# Exploring a minibinder for molybdenum cofactor biosynthesis protein A

The target is molybdenum cofactor biosynthesis protein A from *Prosthecochloris*, possibly just one domain of it.

Target sequence: MNSGISSRRALVVRGEELLSALPVGGMLKQSFVDYPGMISAVLYTIGCNMRCSYCHNPGLVLPGLIRVQPRVDASDAARWIVRNRELLDAVVLTGGEPTLHSVLPELCAWLHELGVKVKLDTNGTSPGMLGALLASGAIDAVAMDVKAPLELECYRKVVGARFSSGMLEAVAESIHLLCRASRHVGVEFRSTLSTTLHDREAIAAMQSLVPFPLKLQKVRDEVMLQKELEKIIAARN

The site combines a loop running from target Gln30 to Ile39 with a helix bearing Arg83, Glu86 and Leu87, followed by Asp89. An 83-residue minibinder meets it mainly through two helices.

Starting binder: MSRKDKIRIFKKLLRQYNKFLRRFEEGGDSESESSKDALESLFSAFRDFAEENLDDLDSIVEGAGLSPDEEKVYEIFLRELES

Predicted structure:
Amino acid sequence: MNSGISSRRALVVRGEELLSALPVGGMLKQSFVDYPGMISAVLYTIGCNMRCSYCHNPGLVLPGLIRVQPRVDASDAARWIVRNRELLDAVVLTGGEPTLHSVLPELCAWLHELGVKVKLDTNGTSPGMLGALLASGAIDAVAMDVKAPLELECYRKVVGARFSSGMLEAVAESIHLLCRASRHVGVEFRSTLSTTLHDREAIAAMQSLVPFPLKLQKVRDEVMLQKELEKIIAARN
Amino acid sequence: MSRKDKIRIFKKLLRQYNKFLRRFEEGGDSESESSKDALESLFSAFRDFAEENLDDLDSIVEGAGLSPDEEKVYEIFLRELES
């Protein structure tokens, strides 16, 4: 309860250090929907190992767009989170793919030191990182995307041709990990559906991968990675 | 989000708003940028919550079972929202 001004400064310095090492391309200071029942801040991390055609965050994914997007200032973000830690119930880590950042466990630990819960959004391609986060108690909730049936060509159709069989095995392993963890951690599996990418058989196959209902989302047309790629290709001509 | 969740969030926002409003009224906030920033952030979050739940806000407030002191704080918030 005692206000440790020097303690607050130390927390801010540590947070700035971590958020400098894990670059953030966007921040939402308050959300009531990204972690239902929680007052949450949302951090949109930069970088993704997928190229989903319907991605609504191309500025966090496509290298050309990443280079020209303003970044969230690490000092400002850290100060805001520390100052508002009594208001916040949680921080949601999302954006591109947060598990690509090696400092992610340390960032989660810092948030927990502040008394703030952590929710992770992930595409499931890093089961080693996910397993470490789960084993150390670093995260309180996980939402994992299931993008297609667990068949290589089905996945490539959605996330791009560079998706490998090793990545497919990683996704399968992550599903298994999260099913076991669901007894202790809030777990949600969700799928973004497109009529051009997913038919009824595909949806049924995706649902069979998990022991509880998938949260189904529809593709939105407003801002998508595929549209940005088409602009880049058109500009070369 | 459930009605129970909305009531919990409302009560948390109101309690935090009251906490920083009292600090502001006691004259400490003119000397502290962090207190002023915190109050502004709290008002913004409370405003966003009220706007997102406008259709059932009366039901949420009723369900919160506010004390007379809490009702006064909510009235202050409503006046600030209208200005």
């Amino acid at each position: 309860m005692n206000s440790g001004i020097s303690s607050r400064r130390a927390l801010v310095v540590r947070g700035e250090e971590l958020l400098s090492a894990l670059p953030v391309g966007g921040m939402l200071k308050q959300s009531f929907v990204d972690y239902p029942g929680m007052i949450s801040a949302v951090l949109y991390t930069i970088g993704c190992n997928m190229r989903c055609s319907y991605c609504h965050n191309p500025g966090l994914v496509l290298p050309g767009l990443i280079r020209v997007q303003p970044r969230v200032d690490a000092s400002d973000a850290a100060r805001w989170i520390v100052r508002n830690r009594e208001l916040l119930d949680a921080v949601v880590l999302t954006g591109g793919e947060p598990t690509l950042h090696s400092v992610l466990p340390e960032l989660c630990a810092w948030l927990h030191e502040l008394g703030v819960k952590v929710k992770l959004d992930t595409n499931g391609t890093s089961p080693g990182m996910l397993g470490a986060l789960l084993a150390s108690g670093a995260i309180d909730a996980v939402a994992m995307d299931v993008k297609a049936p667990l068949e290589l060509e089905c996945y490539r159709k959605v996330v791009g041709a560079r998706f490998s069989s090793g990545m497919l095995e990683a996704v399968a392993e992550s599903i298994h990990l999260l099913c076991r963890a669901s007894r202790h951690v809030g777990v949600e599996f969700r799928s973004t559906l497109s009529t051009t990418l997913h038919d009824r058989e595909a949806i049924a196959a995706m649902q069979s991968l998990v022991p509880f209902p998938l949260k189904l989302q529809k593709v939105r047309d407003e801002v998508m990675l595929q549209k940005e790629l088409e602009k880049i290709i058109a500009a070369r001509n | 989000m459930s009605r129970k969740d909305k009531i919990r969030i409302f009560k948390k926002l109101l309690r935090q708003y009251n906490k920083f409003l009292r600090r502001f009224e006691e004259g400490g906030d003119s000397e502290s940028e962090s207190s002023k920033d915190a109050l502004e952030s709290l008002f913004s979050a409370f405003r966003d919550f009220a706007e997102e739940n406008l259709d059932d806000l009366d039901s949420i407030v009723e369900g919160a079972g506010l004390s007379p002191d809490e009702e006064k704080v909510y009235e202050i918030f409503l006046r600030e929202l209208e200005s």

All structures and binding outcomes here are computed, and none has been checked by experiment. Every substitution is in the binder, and each mutant is compared with the parent, the best design so far.

## 1. Ile9Leu/Leu13Phe

What follows from exchanging two hydrophobic residues in the first helix? The mutant is predicted to bind worse and is dropped. In the parent, both residues rest against target Phe32 and Ile39, with Ile9 also reaching target Gly37. The mutant cannot be placed reliably, so the patch may be sensitive to shape, though neither substitution can be singled out.

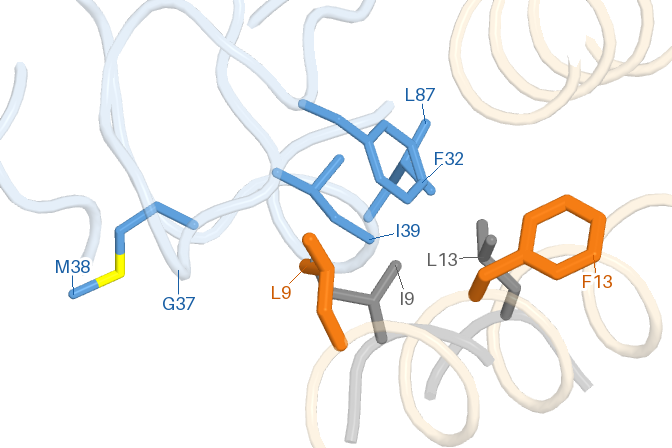
Ile9Leu/Leu13Phe near target Phe32, Gly37 and Ile39, with old side chains gray, new ones orange and target residues blue. The close-ups each come from a single predicted structure, whose polar contacts are dashed; some don't hold up in repeat predictions, and the text doesn't count them.

## 2. Gln16Leu

How does leucine compare with glutamine further along that helix? It is predicted to bind better, and the mutant becomes the parent. Gln16 only grazes target Glu86, whereas leucine settles against it, plausibly using the glutamate's nonpolar stem. Binder Ser41 and Ser44 also gain hydrogen bonds to target Asn84 and Gln30, respectively.

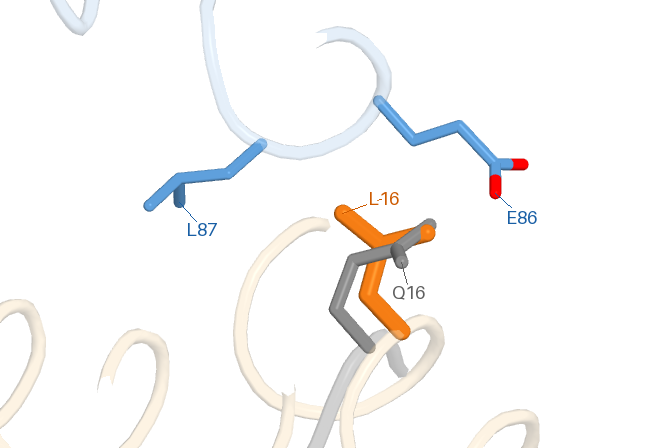
Gln16Leu beside target Glu86 and Leu87.

## 3. Ile9Trp/Glu52Phe

What does an aromatic substitution in each helix do? Predicted binding is far worse, and the parent stays. Ile9 had fitted against target Phe32, Gly37 and Ile39, while Glu52 brushed target Phe32 and Val33. No trustworthy pose emerges for the mutant. Crowding is a possible cause, but either ring could be responsible.

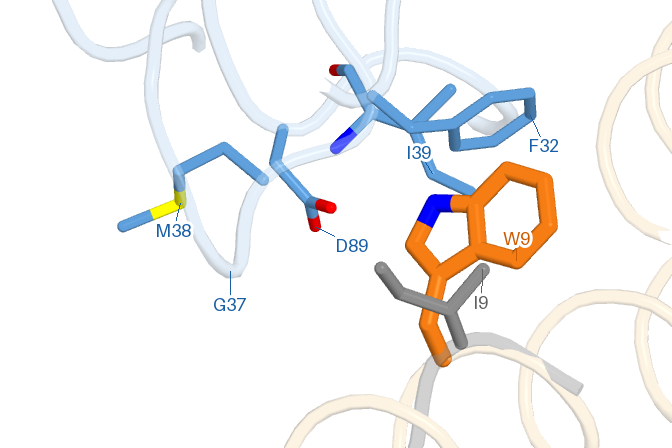
Ile9Trp near target Phe32, Gly37 and Ile39, with the mutant overlaid on the parent's pose.

## 4. Ser34Tyr/Ser44Asp

What happens when two serines in the second helix are replaced? This mutant is predicted to bind better and is carried forward. Ser34 hardly reached target Arg8, but tyrosine lies against target Arg8 and Arg83 and hydrogen-bonds to the latter's backbone. Binder Glu31 gains a salt bridge to target Arg8, while Asp44 gives up serine's hydrogen bonds to target Gln30. Aromatic rings pair well with arginine, making tyrosine the likelier contributor, although it is not tested alone.

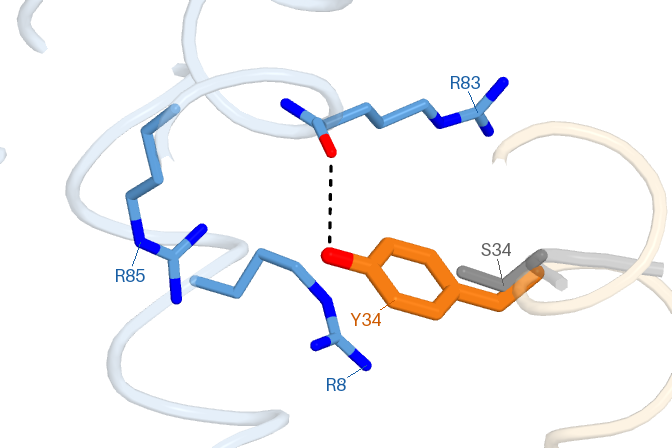
Ser34Tyr among target Arg8, Arg83 and Arg85.

## 5. Ser32Arg

Does a positive charge near the start of the second helix matter? The mutant is predicted to bind about the same and is not kept. Neither side chain holds a steady contact with the target. Binder Glu31 loses its salt bridge to target Arg8 at no evident cost.

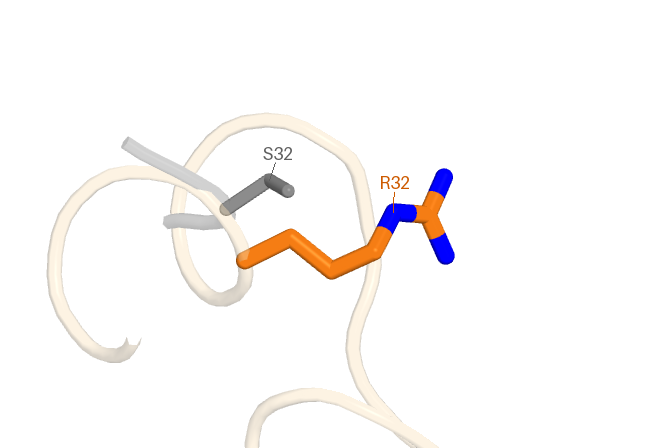
Ser32Arg, with no target residue close enough to draw.

## 6. Arg8Trp/Ser41Leu

How does the binder respond to a hydrophobic replacement in each helix? It is predicted to bind worse, so both are discarded. Trp8 keeps the hydrogen bond to target Gly37's backbone but lacks arginine's salt bridge to target Asp89. Leu41 trades a hydrogen bond with target Asn84 for packing on target Leu87. Binder Lys12 also loses its hydrogen bonds to the backbone of target Glu86 and Leu87. The added packing apparently cannot replace these polar links.

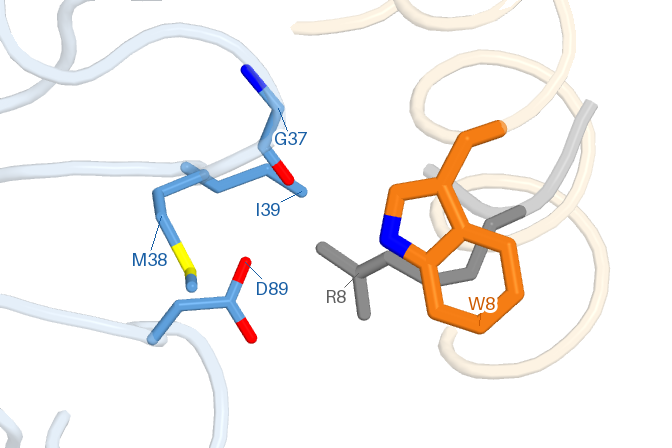
Arg8Trp near target Gly37, Ile39 and Asp89.

## 7. Phe49Met/Glu52Asp

What comes of two modest-looking changes late in the second helix? The mutant is predicted to bind far worse and is set aside. Methionine still meets target Phe32, but without a ring, and aspartate loses glutamate's light touch on target Phe32 and Val33. Binder Ala45 leaves target Leu87, and binder Asp48 loses its hydrogen bond to target Gln30, suggesting that the helix sits less snugly.

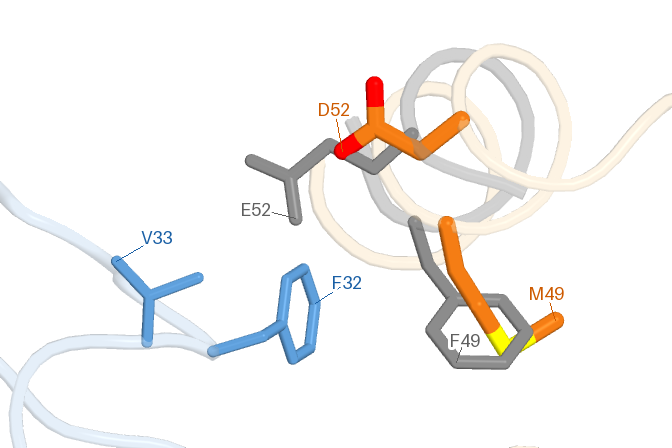
Phe49Met/Glu52Asp beside target Phe32 and Val33.

## 8. Asp48Gln

What does a longer, neutral side chain do in this part of the second helix? Glutamine is predicted to bind better, giving a new parent. Aspartate already hydrogen-bonds to target Gln30. Glutamine bonds to that residue's backbone as well and packs against target Gln30 and Phe32. Its reach and ability to donate hydrogen bonds probably suit this loop, even though binder Glu31 loses its salt bridge.

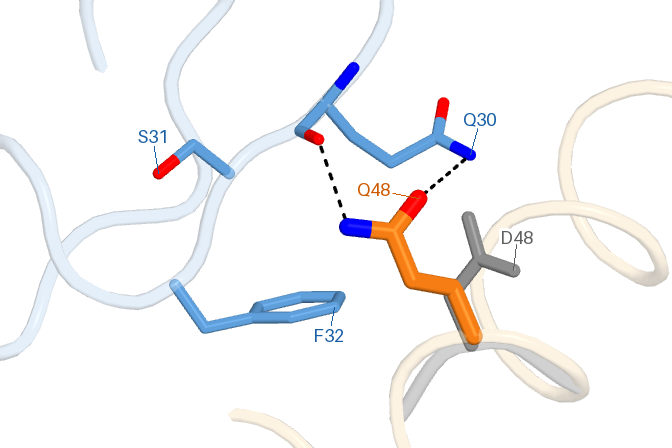
Asp48Gln alongside target Gln30, Ser31 and Phe32.

## 9. Ile9Met/Tyr34Phe

How do a flexible side chain at 9 and a plain ring at 34 fare? Together they are predicted to bind worse, and the parent stands. Methionine retains the contacts with target Phe32 and Ile39. Phenylalanine still covers target Arg8 and Arg83 but has no hydroxyl to bond to Arg83's backbone. Either that loss or a looser fit at 9 could explain the decline.

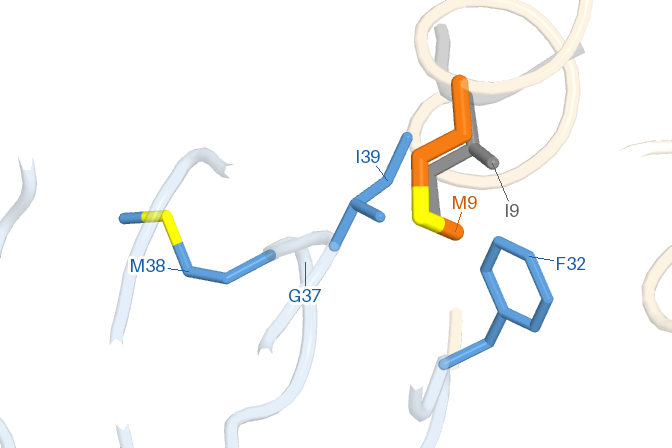
Ile9Met near target Phe32, Gly37 and Ile39.

## 10. Ile9Leu/Phe49His

What if leucine at 9 is paired with a polar ring at 49? The prediction is for far worse binding, and neither is retained. Leucine keeps target Phe32 but exchanges target Ile39 for Gly37 and Met38. Histidine still touches target Phe32, though it is probably a poorer hydrophobic partner. Binder Lys12, Ala45 and Gln48 all lose contacts, so the disturbance appears to span both helices.

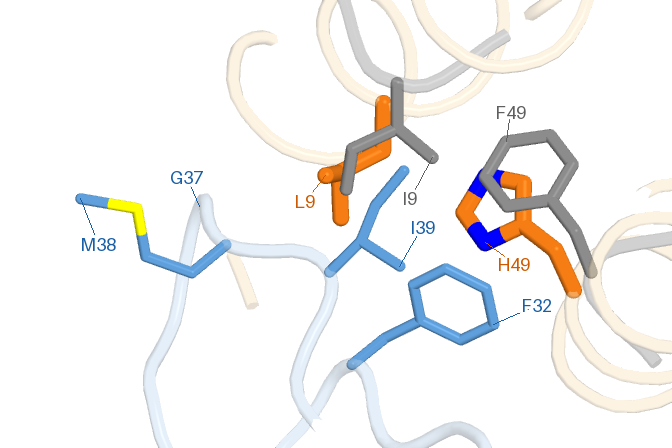
Ile9Leu/Phe49His around target Phe32, Gly37, Met38 and Ile39.

## 11. Lys12Asn

How does a short amide compare with lysine in the first helix? This mutant is predicted to bind far worse and is rejected. Lysine forms a salt bridge with target Asp89 and hydrogen-bonds to the backbone of target Glu86 and Leu87. Asparagine offers only a hydrogen bond to target Asp89 and packing on target Ile39. Lysine's length and charge seem well matched to this cluster of oxygens at the end of a target helix.

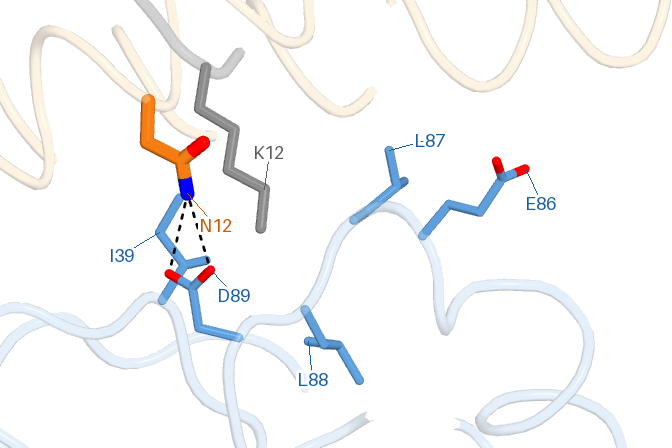
Lys12Asn among target Ile39, Glu86, Leu87 and Asp89.

## 12. Glu52Met

What is the effect of a nonpolar residue at 52 alone? Methionine is predicted to bind worse, so glutamate remains. It packs on target Phe32, which glutamate merely skims, but binder Gln48 loses its packing on target Gln30 and Phe32 and its bond to Gln30's backbone. The new contact may come at its neighbor's expense.

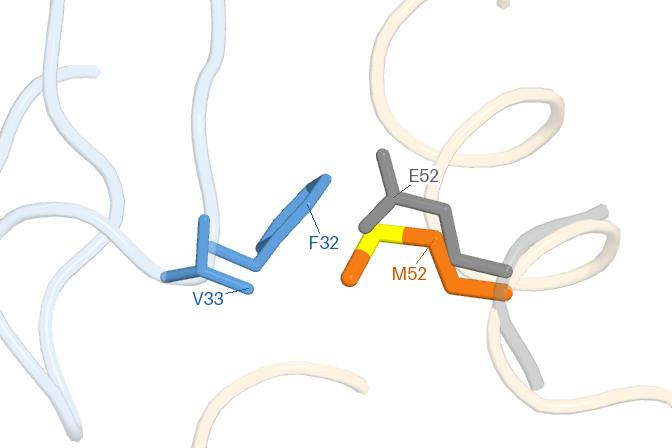
Glu52Met near target Phe32 and Val33.

## 13. Phe20Lys

What does swapping a ring for a charge in the first helix bring? Predicted binding is essentially unchanged, and the parent is kept. Packing on target Glu86 gives way to a salt bridge with it. Binder Asp37 loses its salt bridge to target Arg83, among other shifts, and the gains and losses seem to cancel.

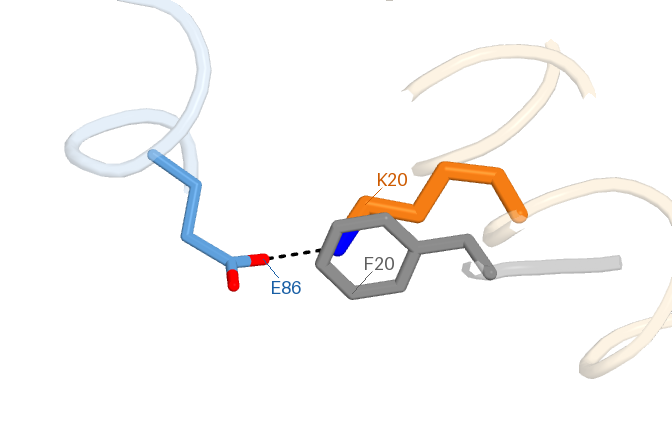
Phe20Lys beside target Glu86.

## 14. Glu52Asp

How does shortening the acid at 52 fare by itself? The mutant is predicted to bind worse and goes no further. Both acids only brush target Phe32, yet binder Gln48 loses its hydrogen bonds and packing with target Gln30. As with methionine, the cost appears one helical turn away, suggesting that Glu52 helps position Gln48.

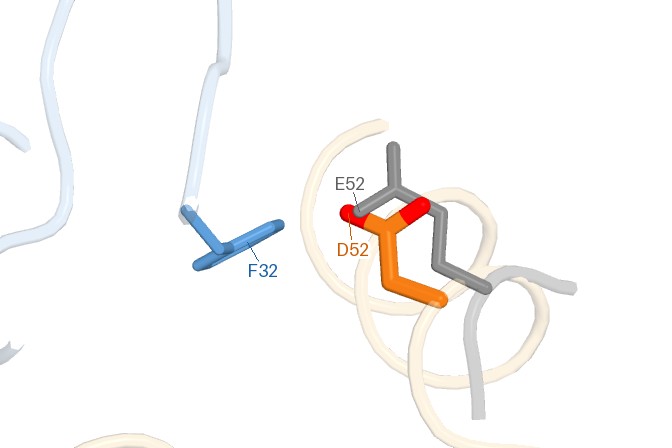
Glu52Asp near target Phe32.

## 15. Asp37Leu/Ala38Arg

What results from replacing adjacent residues in the second helix? The pair is predicted to bind better and enters the parent. Leucine replaces a salt bridge to target Arg83 with packing, and Arg38 also leans on that residue, where alanine had no lasting contact. Binder Ser41 switches its hydrogen bond from target Asn84 to Trp80. Covering target Arg83 may be worth more than pairing its charge, but the credit cannot be divided.

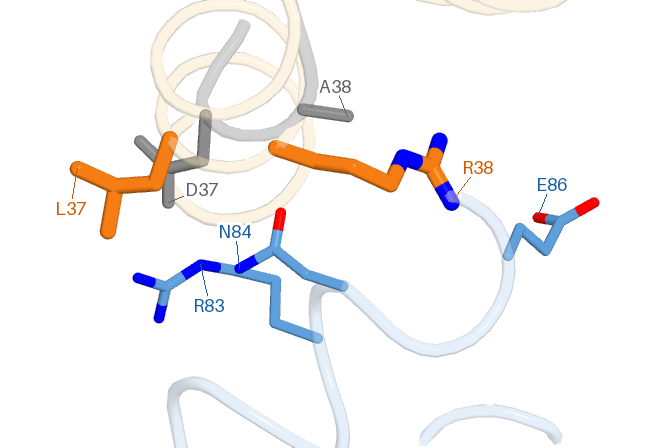
Asp37Leu/Ala38Arg near target Arg83, Asn84 and Glu86.

## 16. Asp5Glu/Arg22Lys

Do two charge-preserving substitutions in the first helix make a difference? The mutant is predicted to bind much as the parent does and is not adopted. Either acid rests on target Gly37, and position 22 has no stable target contact. Contacts gained by binder Met1 and Arg8 bring no clear benefit.

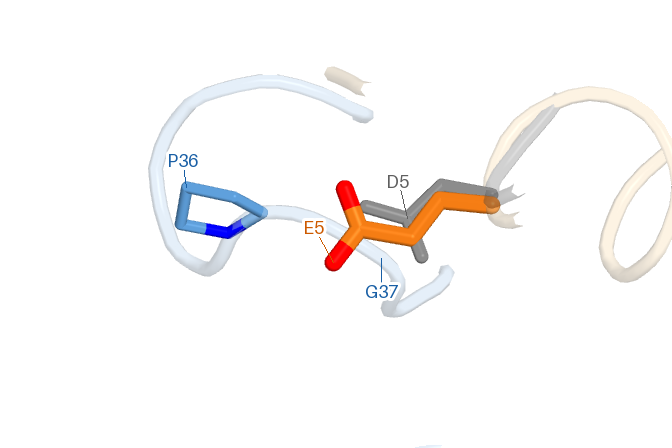
Asp5Glu beside target Pro36 and Gly37.

## 17. Arg38Trp

How does a large ring at 38 compare with arginine? It is predicted to bind far worse, and arginine stays. Where arginine touches just target Arg83, tryptophan bonds to that residue's backbone and packs on target Arg83, Asn84, Glu86 and Leu87. However, binder Phe20 leaves target Glu86, and binder Ser41 loses its bond to target Trp80. The ring may displace its neighbors, though the contacts do not fully explain so large a drop.

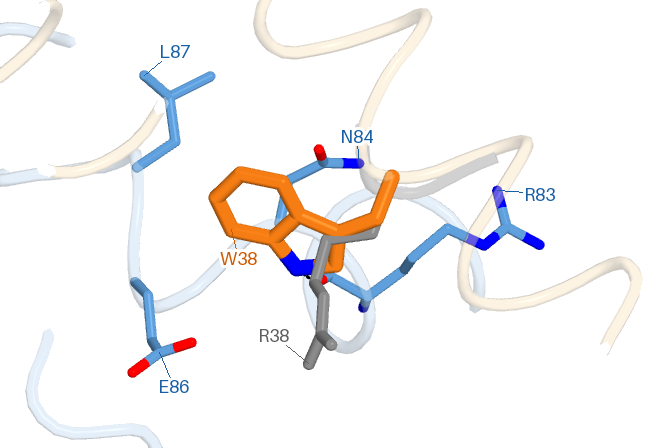
Arg38Trp against target Arg83, Asn84, Glu86 and Leu87.

## 18. Leu21Thr

What does a smaller, polar residue late in the first helix change? Predicted binding stays about level, so the parent is retained. Neither residue steadily touches the target. Binder Arg8 and Arg23 gain salt bridges while binder Ser41 loses its hydrogen bond, with no apparent net effect.

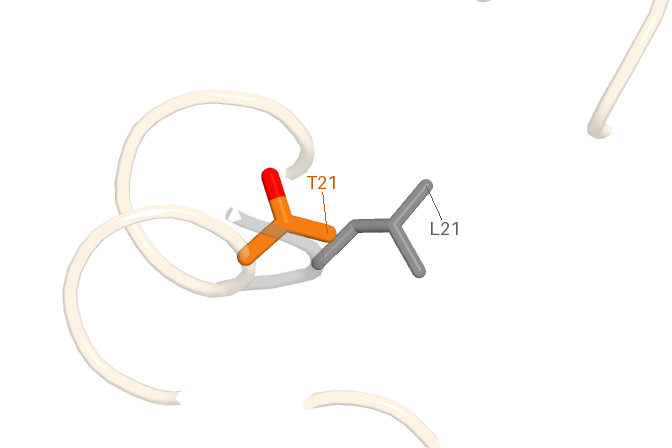
Leu21Thr, with no target residue within drawing range.

## What this target wants

The best design comes from mutant 15 and carries Gln16Leu/Ser34Tyr/Asp37Leu/Ala38Arg/Ser44Asp/Asp48Gln. It is predicted to bind far better than the starting binder, with a confidently modelled interface.

Final binder: MSRKDKIRIFKKLLRLYNKFLRRFEEGGDSESEYSKLRLESLFDAFRQFAEENLDDLDSIVEGAGLSPDEEKVYEIFLRELES

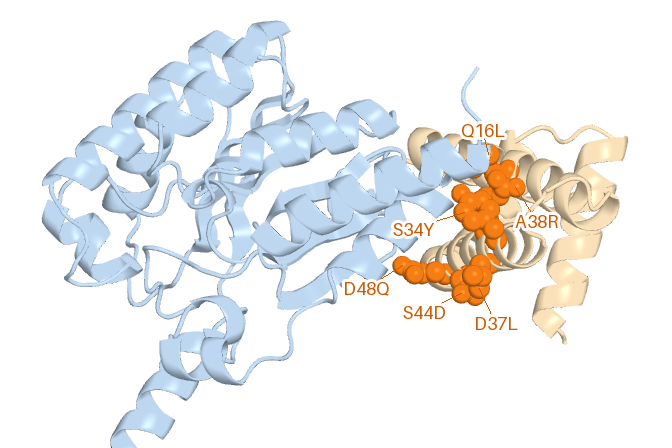
The final complex, with the target pale blue, the binder pale orange and side chains that differ from the start as orange spheres.

The predictions favor a long, positive side chain at binder position 12, reaching target Asp89 and the backbone of Glu86 and Leu87. They also favor keeping hydrophobic Ile9, Leu13 and Phe49 over the patch formed by target Phe32 and Ile39, although these binder positions were changed only in pairs. Binder Gln48 supplies a long amide for target Gln30, apparently supported by binder Glu52.

Along the target helix, the favored arrangement has binder Tyr34, Leu37 and Arg38 packed around target Arg83, with a small hydrogen-bonding residue at binder position 41. Leucine is preferred to glutamine at 16, though its contact with target Glu86 does not persist in the final model.

The predictions argue against asparagine at 12, tryptophan at 38, methionine or aspartate at 52, and reshaping the hydrophobic patch. Extra contacts are no guarantee of improvement, particularly when neighboring residues lose theirs.